# Shaping a minibinder against the ribonuclease VapC

The starting design was a helical minibinder of 63 residues, modelled with its first two helices against the bacterial ribonuclease VapC.

Target sequence: MMKLTLDSSVIIAALRKQEPMHHQCRLLLQQVKEGKYMALESAIVLVEVTAAIRRRTGSRRLARQVRENLLQLDFLFFLELTESRMNSAARIGERVSLKGMDAIIAQVAEEEDSVLVTLDREFAEKVAEIVSVEEVEKLLAEG

Starting binder sequence: EIVDIQLFLIKLLIDSLSPEQQFEKLKEVYEAMKEDTDSSPEEKRENMAEFRRLYAEAEARAQ

Here is the predicted structure of the unmutated complex.
């Protein structure tokens, strides 16, 4: 079973109808729920998604519900932000010019030998030399 | 938008929710639907249809 690491852009798009890739990201999450993929996530993604929902909708209540419900999903495995993982992410930041949050997410893909999935083309291009990267639409075509 | 996100998350969780937990989450959605001033009539109809389907499903599971 293929392992994925989804970044915040994928999850945000699955939640918000106005995102161009909304339907595709919802389909991918459904495939993960159905057991086609194992999703191994940085816990930082929970923080990023919660913050994005709060900013974009203005709703404290919805942001709390999103946070709580994402944690309750039994098909998204959120890995802890340990000192060891943060040091490894910092080393990725030495090797590749990345935002700190992107380095933290890439670290999970490196550690777990999972395929990184993101809607951010620049992020994908920057890390392609150190982790496997794949597009949402190609994953859906393989189903 | 708020109601659609809530309904989607309930659908993702449904296999891990008891009927009572599903009713509790749907109660929160209903409160959001009452406060919804931004959705089109079509979106409100679609959201209400989905809400009713999930509610009936929880009732069936509770029996």
């Amino acid at each position: 079973m293929m392992k994925l690491t989804l970044d915040s852009s994928v999850i945000i798009a699955a939640l918000r109808k106005q995102e161009p890739m909304h339907h595709q990201c919802r389909l991918l999450l459904q495939q993960v729920k159905e057991g086609k993929y194992m999703a191994l996530e940085s816990a930082i993604v929970l923080v990023e998604v919660t913050a994005a929902i709060r900013r974009r909708t203005g709703s404290r209540r919805l942001a709390r519900q999103v946070r709580e419900n994402l944690l309750q999903l039994d098909f998204l495995f959120f890995l802890e932000l340990t000192e060891s993982r943060m040091n490894s992410a910092a080393r990725i930041g030495e090797r590749v010019s990345l935002k700190g949050m992107d380095a933290i997410i890439a670290q999970v893909a490196e550690e777990e030998d999972s395929v990184l999935v993101t809607l951010d083309r620049e992020f994908a291009e920057k890390v392609a030399e150190i982790v496997s990267v794949e597009e949402v639409e190609k994953l859906l075509a393989e189903g | 938008e708020i109601v659609d996100i809530q309904l989607f998350l309930i659908k993702l969780l449904i296999d891990s929710l008891s009927p009572e937990q599903q009713f509790e989450k749907l109660k929160e959605v209903y409160e959001a639907m009452k406060e919804d001033t931004d959705s089109s009539p079509e979106e409100k109809r679609e959201n209400m249809a989905e809400f009713r389907r999930l509610y009936a499903e929880a009732e069936a599971r509770a029996q």

The binder's first helix laid Ile2, Ile5, Phe8, Leu9, Leu12 and Leu13 across a largely helical surface that included the target's Leu15, Leu29, Leu62, Val66, Leu73 and Phe75. Around this strip, the binder's Glu1, Asp4 and Asp15 formed salt bridges. From its second helix, Lys25 and Glu28 made hydrogen bonds to the target's Asn69 and Gln65, respectively.

All structures and effects on binding described here were computed, with outcomes reflecting how a structure prediction model scored the interface, and none was measured. Each variant was made from the running best, initially the starting design, and compared with it.

## The first helix and the N-terminus

Variant 1 changed glutamate 1 to glutamine, leucine 9 to isoleucine and leucine 12 to tyrosine. Glu1 had formed a salt bridge with the target's Arg16, Leu9 had touched its Leu15, Val66 and Asn69, and Leu12 its Leu73 and Phe75. The variant was predicted to bind far more weakly and was discarded. No reliable bound arrangement emerged, so the lost charge could not be separated from the altered hydrophobic shapes.

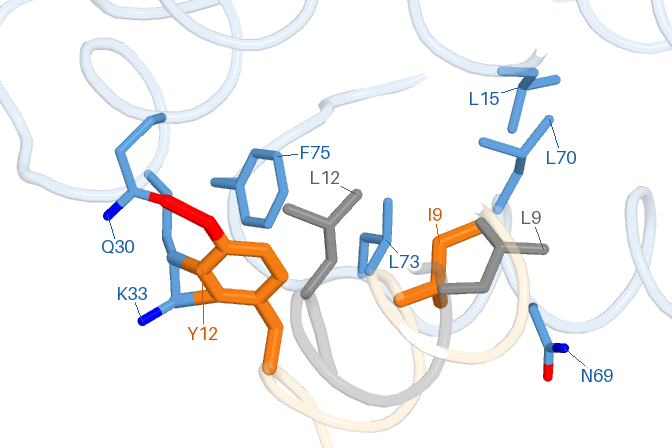
Leucine 12 to tyrosine and leucine 9 to isoleucine near the target's Leu15, Asn69, Leu73 and Phe75, with old side chains gray, new ones orange and target residues blue. The close-ups each come from a single predicted structure, whose polar contacts are dashed; the discussion ignores those that don't recur across predictions.

Variant 2 changed isoleucine 5 to arginine, at a site resting against the target's Leu15 and Leu62. This was computed to be strongly unfavorable, and isoleucine stayed. The model could not place the binder with confidence, probably because a long, charged side chain suited that hydrophobic patch poorly.

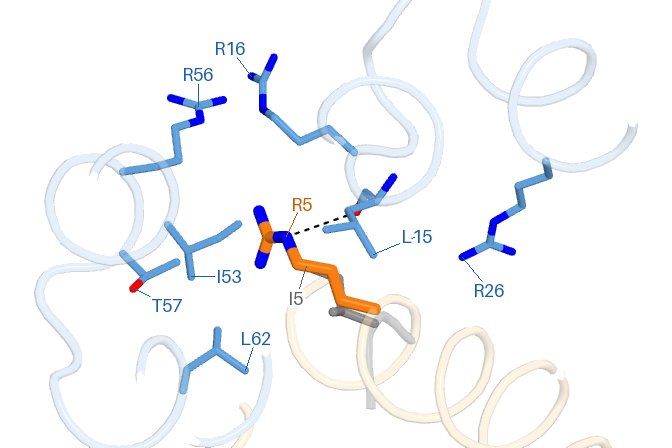
Isoleucine 5 to arginine, with the target's Leu15, Ile53 and Leu62.

Variant 3 combined glutamate 1 to methionine, isoleucine 2 to leucine and lysine 11 to alanine. The original residues had met the target's Arg16, Leu62 and Lys33, respectively. The combination was expected to be a weaker binder and was dropped. Leu2 reached the target's Thr57 as well as Leu62, and Ala11 retained a backbone hydrogen bond to Lys33. Met1, however, only grazed the target's Lys17 and Gln18, while the binder's Asp4 lost its salt bridge to Lys17 and its Gln6 lost a hydrogen bond to Gln65. These polar losses may have outweighed the added packing.

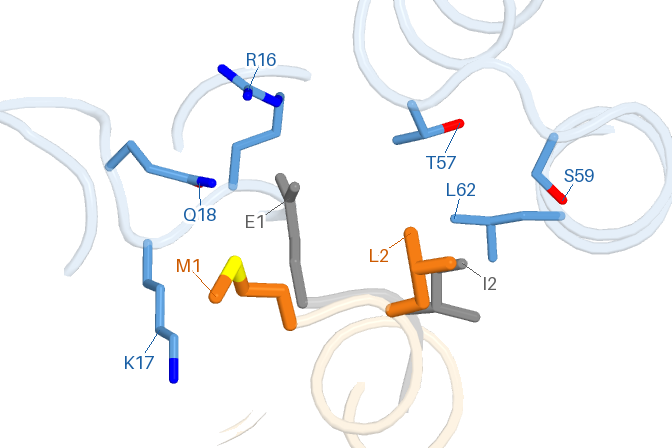
Glutamate 1 to methionine and isoleucine 2 to leucine, with the target's Arg16, Lys17, Thr57 and Leu62.

## The second helix and the connecting loop

Variant 4 changed alanine 32 to serine in the second helix, where alanine had made no steady contact with the target. It was predicted to bind more tightly and became the running best. Ser32 lightly touched the target's Arg61, and the binder's Glu35 now formed a salt bridge with that arginine. A small hydroxyl may have suited this polar edge, although so light a contact explained the gain only partly.

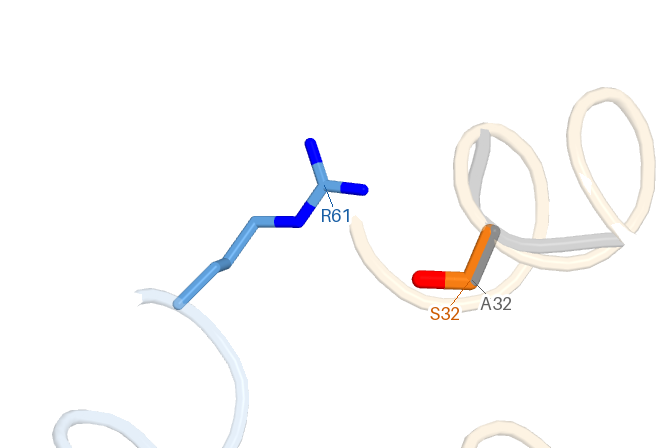
Alanine 32 to serine, with the target's Arg61.

Variant 5 changed glutamate 28 to isoleucine, replacing a hydrogen-bond partner of the target's Gln65. Predicted binding was about the same, and the substitution was not adopted. Ile28 merely brushed Gln65, suggesting that the hydrogen bond had contributed little.

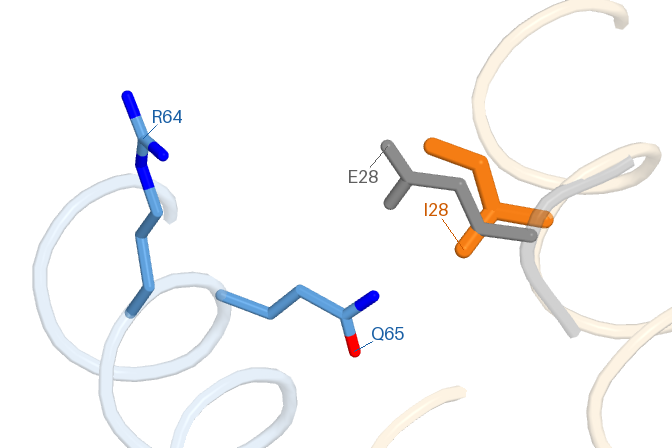
Glutamate 28 to isoleucine, with the target's Arg64 and Gln65.

In variant 6, the substitution was glutamate 35 to aspartate, shortening the side chain that paired with the target's Arg61. The effect was computed to be neutral, so glutamate remained. Asp35 made no lasting contact with the target, implying that this peripheral salt bridge was dispensable.

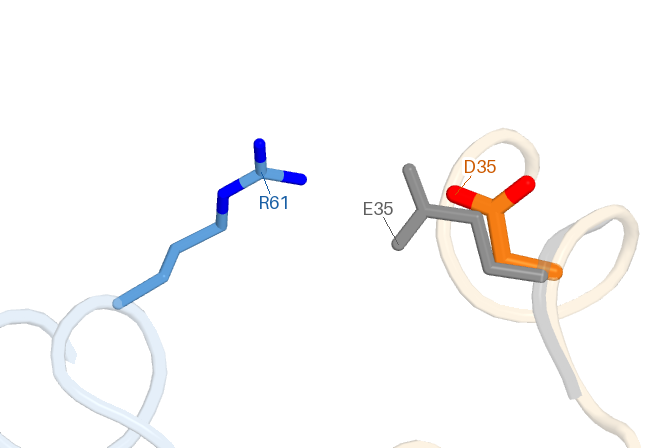
Glutamate 35 to aspartate, with the target's Arg61.

Variant 7 changed leucine 17 to glutamate in the loop between the binder's helices, where leucine had just reached the target's Gln72. The two designs were comparable by the score, and the running best stood. Glu17 made the same marginal contact, as might be expected of a position largely outside the interface.

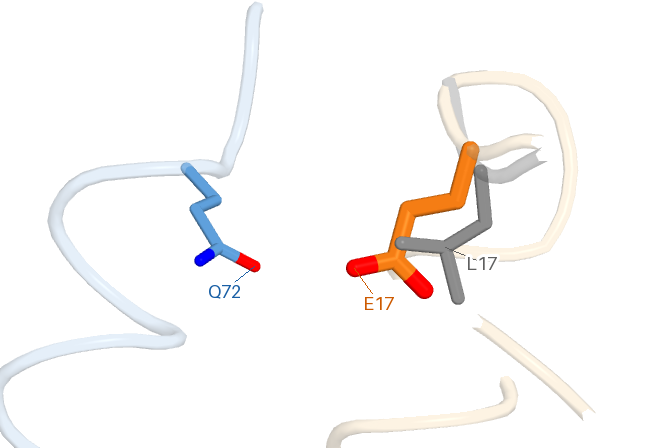
Leucine 17 to glutamate, with the target's Gln72.

## The hydrophobic strip and its borders

Variant 8 brought together isoleucine 5 to leucine, leucine 13 to glutamate and glutamate 35 to aspartate. Ile5 had contacted the target's Leu15 and Leu62, Leu13 its Asn69, Gln72 and Leu73, and Glu35 its Arg61. The set was predicted to diminish binding and was rejected. Leu5 kept both partners, but Glu13 only skimmed its neighbors, Asp35 lost the salt bridge, and contacts shifted along the first helix. Since Asp35 alone had been neutral, the cost probably arose at position 5 or 13, with the lost packing at 13 the more visible explanation.

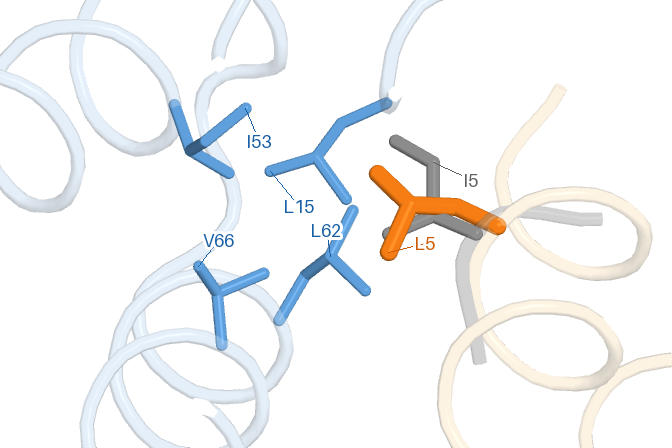
Isoleucine 5 to leucine, with the target's Leu15, Ile53, Leu62 and Val66.

Variant 9 changed only glutamate 1 to leucine, at the salt bridge with the target's Arg16. It was inferior by the score and was set aside. Leu1 made only glancing contact with the target's Gln18, apparently too little to replace the charge pairing.

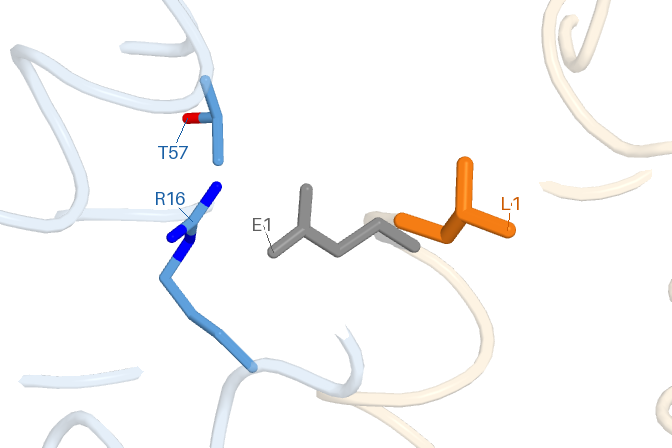
Glutamate 1 to leucine, with the target's Arg16 and Thr57.

Variant 10 changed lysine 11 to arginine, leucine 12 to serine and serine 32 to valine. Lys11 had made a backbone hydrogen bond to the target's Lys33, Leu12 had lain against its Leu73 and Phe75, and Ser32 had brushed its Arg61. A much weaker binder was expected, and none of the substitutions was kept. Arg11 and Val32 preserved the earlier contacts, but Ser12 touched only Phe75. The binder's Phe8 also left the target's Ala14, and its Asp15 lost a salt bridge to Lys33. Shrinking position 12 plausibly left hydrophobic surface uncovered, although its effect was not isolated.

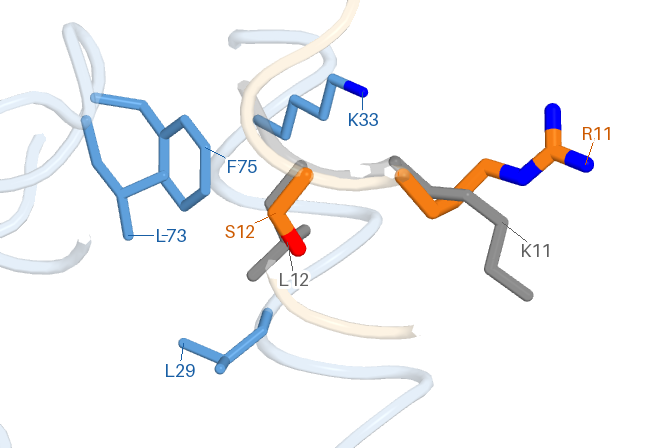
Leucine 12 to serine and lysine 11 to arginine, with the target's Leu29, Lys33, Leu73 and Phe75.

Variant 11 carried leucine 13 to histidine, glutamate 28 to aspartate and serine 32 to aspartate. Leu13 had covered the target's Asn69, Gln72 and Leu73, Glu28 had bonded to its Gln65, and Ser32 had sat near its Arg61. The combination was computed to be unfavorable and went no further. His13 kept its packing and added hydrogen bonds to Asn69, while Asp32 formed a salt bridge with Arg61. However, Asp28 lost contact, the binder's Leu9 left the target's Leu15, and its Lys25 stopped bonding to Asn69. The new polar interactions apparently did not repay these losses.

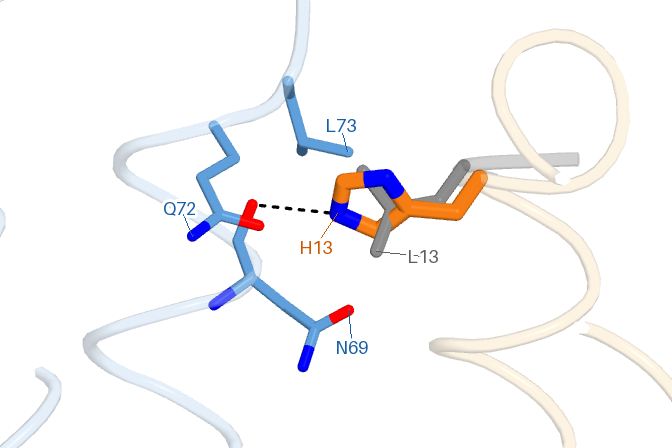
Leucine 13 to histidine, with the target's Asn69, Gln72 and Leu73.

Variant 12 changed isoleucine 5 to glutamine, phenylalanine 8 to glutamine and serine 32 to valine. Ile5 had met the target's Leu15 and Leu62, Phe8 had spanned its Ala14, Leu15, Arg26 and Leu29, and Ser32 had bordered its Arg61. Predicted binding fell sharply, leaving the running best in place. The modelled complex was too uncertain to yield contacts, but polar amides were probably poor replacements for the nonpolar groups around the target's Leu15.

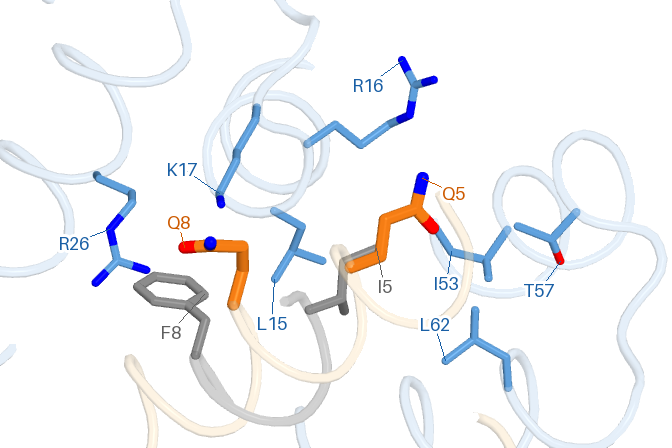
Phenylalanine 8 to glutamine and isoleucine 5 to glutamine, with the target's Leu15, Arg26 and Leu62.

Variant 13 combined glutamate 1 to alanine, leucine 13 to aspartate and leucine 17 to proline. Glu1 had paired with the target's Arg16, Leu13 had rested on its Asn69, Gln72 and Leu73, and Leu17 had grazed Gln72. The variant was far inferior by the score and was abandoned. It had no dependable binding arrangement. Losing the salt bridge, placing a charge beside Leu73 and constraining the loop could each have contributed.

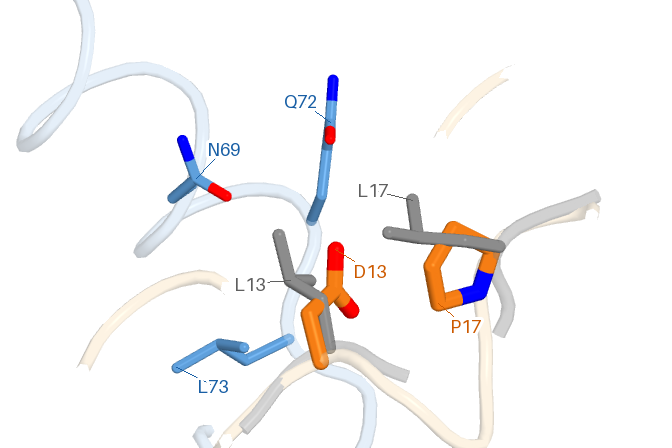
Leucine 13 to aspartate and leucine 17 to proline, with the target's Asn69, Gln72 and Leu73.

## Around the target's Arg16, Arg26, Arg61 and Leu62

Variant 14 changed aspartate 4 to glutamate, glutamine 6 to methionine and glutamate 28 to isoleucine. Asp4 had formed salt bridges with the target's Lys17 and Arg26, while Gln6 and Glu28 had both made hydrogen bonds to its Gln65. Together the substitutions were predicted to boost binding, and this became the running best. Glu4 kept the Arg26 salt bridge and still lay against Lys17. Met6 settled against the target's Arg61 and Leu62, and Ile28 against Arg61 and Gln65. The binder's Ile2 also reached the target's Ser59, and Leu12 gained a backbone hydrogen bond to Lys33, although Phe8 left Ala14. Arginine and glutamine have nonpolar stems, which Met6 and Ile28 may have covered jointly. Ile28 alone had been neutral, so the gain seemed to require at least one of its companions.

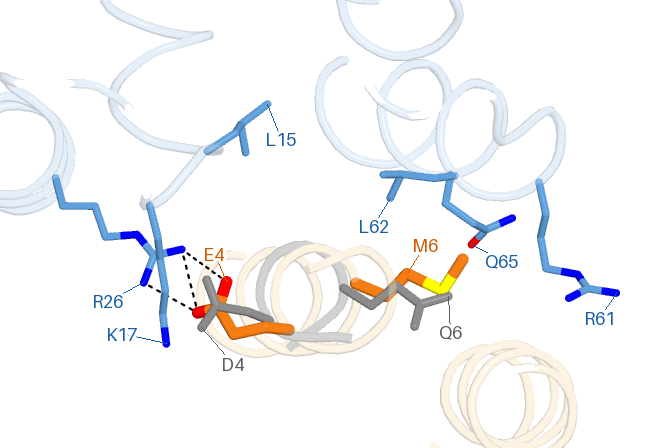
Aspartate 4 to glutamate and glutamine 6 to methionine, with the target's Lys17, Arg26, Arg61, Leu62 and Gln65.

Variant 15 changed glutamate 4 to alanine, methionine 6 to glutamine and lysine 27 to alanine. Glu4 had engaged the target's Lys17 and Arg26, Met6 its Arg61 and Leu62, and Lys27 had made no steady contact. This was computed to be highly unfavorable and was not retained. Ala4 scarcely reached Lys17, and Gln6 returned to hydrogen bonding with the target's Gln65. The recently gained contacts with Ser59 and Lys33 also disappeared. Losing the salt bridge and the methionine packing together was the likely cause.

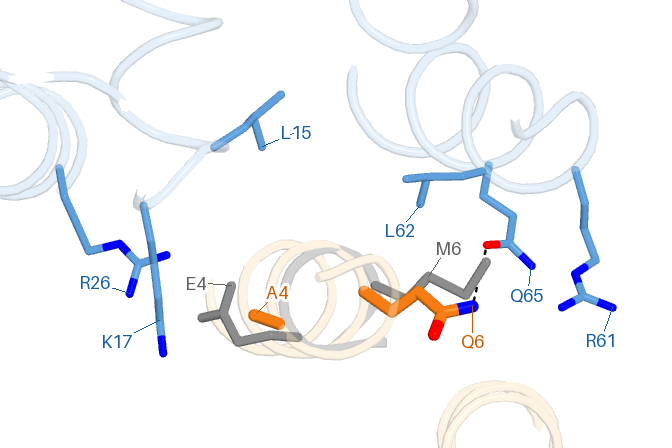
Methionine 6 to glutamine and glutamate 4 to alanine, with the target's Lys17, Arg26, Leu62 and Gln65.

Variant 16 reversed one substitution, isoleucine 28 to glutamate, where isoleucine had lain against the target's Arg61 and Gln65. It was predicted to bind more weakly, so isoleucine stayed. Glu28 still touched Gln65 and even formed salt bridges with the target's Arg61 and Arg64, but exposed charge pairs often gain little over contact with water. Because the same exchange had been neutral earlier, isoleucine's advantage seemed to depend on its surroundings, perhaps on the binder's Met6.

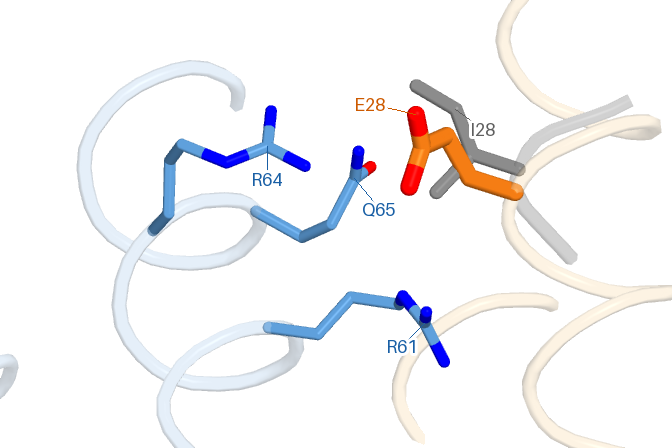
Isoleucine 28 to glutamate, with the target's Arg61, Arg64 and Gln65.

Variant 17 changed glutamate 1 to glutamine, keeping the size of the residue paired with the target's Arg16 while removing its charge. It was expected to be a weaker binder and was not adopted. Gln1 held no steady contact. Together with the leucine result, this suggested that the negative charge itself mattered.

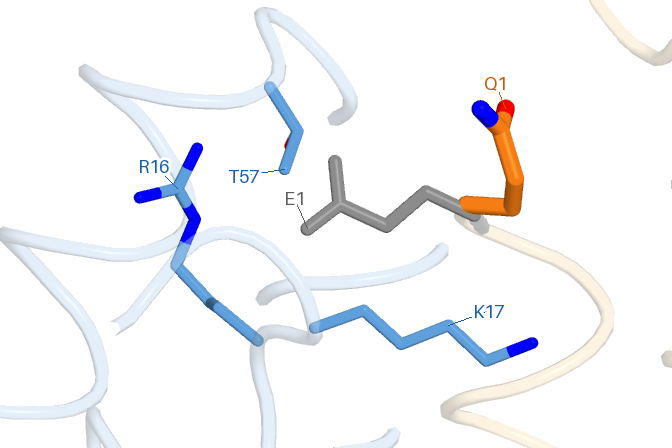
Glutamate 1 to glutamine, with the target's Arg16, Lys17 and Thr57.

Variant 18 changed isoleucine 5 to methionine, leucine 13 to methionine and leucine 17 to glycine. Ile5 had touched the target's Leu15 and Leu62, Leu13 its Asn69, Gln72 and Leu73, and Leu17 by now had no steady partner. The set was predicted to diminish binding greatly and was discarded. Met5 additionally reached the target's Ile53, and the binder's Ser16 bonded to its Asp74, but Met13 lost Leu73 and Gly17 made no contact. The binder's Ile2 and Ile28 also withdrew from the target's Ser59 and Arg61, respectively. Flexible methionines and a looser loop may have spoiled the fit, though the contacts did not fully explain so large a loss.

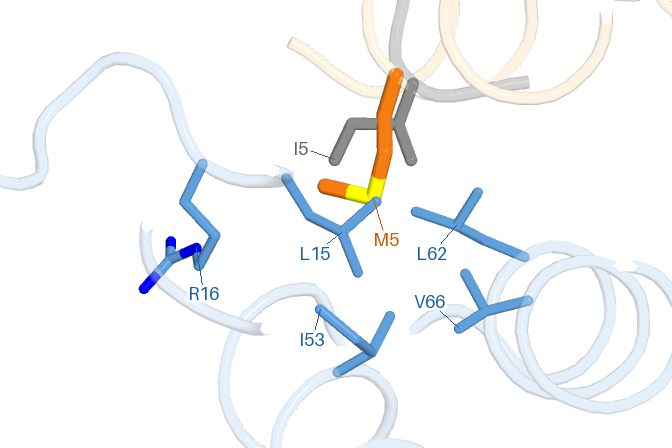
Isoleucine 5 to methionine, with the target's Leu15, Ile53, Leu62 and Val66.

## What the target wants from a binder

The best design overall was variant 14, carrying aspartate 4 to glutamate, glutamine 6 to methionine, glutamate 28 to isoleucine and alanine 32 to serine. It was predicted to bind far more tightly than the starting design, with a confidently modelled interface in which Ser32 made a hydrogen bond to the target's Arg61.

Final binder sequence: EIVEIMLFLIKLLIDSLSPEQQFEKLKIVYESMKEDTDSSPEEKRENMAEFRRLYAEAEARAQ

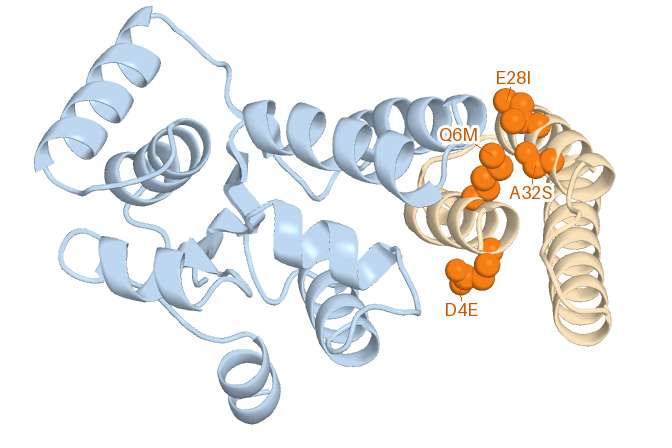
The whole final complex, with the target pale blue, the binder pale orange and side chains that differ from the start as orange spheres.

The predictions favored a hydrophobic strip of binder residues Ile5, Phe8, Leu9, Leu12 and Leu13, covering the target from Leu15 and Leu62 to Leu73 and Phe75. Every variant that altered this strip fared worse, even with nonpolar replacements, although only position 5 was changed alone.

At the binder's N-terminus, the predictions favored glutamate 1 facing the target's Arg16 and, less certainly, an acidic residue at position 4 facing Arg26. Around the target's Arg61, Leu62 and Gln65, they favored nonpolar Met6 and Ile28 together, with a small, polar serine at position 32. Binder positions 17 and 35 tolerated the single substitutions tried.

The changes to avoid, by these predictions, were charged or small polar residues in the hydrophobic strip, loss of the charge at position 1, and trading close packing for extra hydrogen bonds or salt bridges at the rim.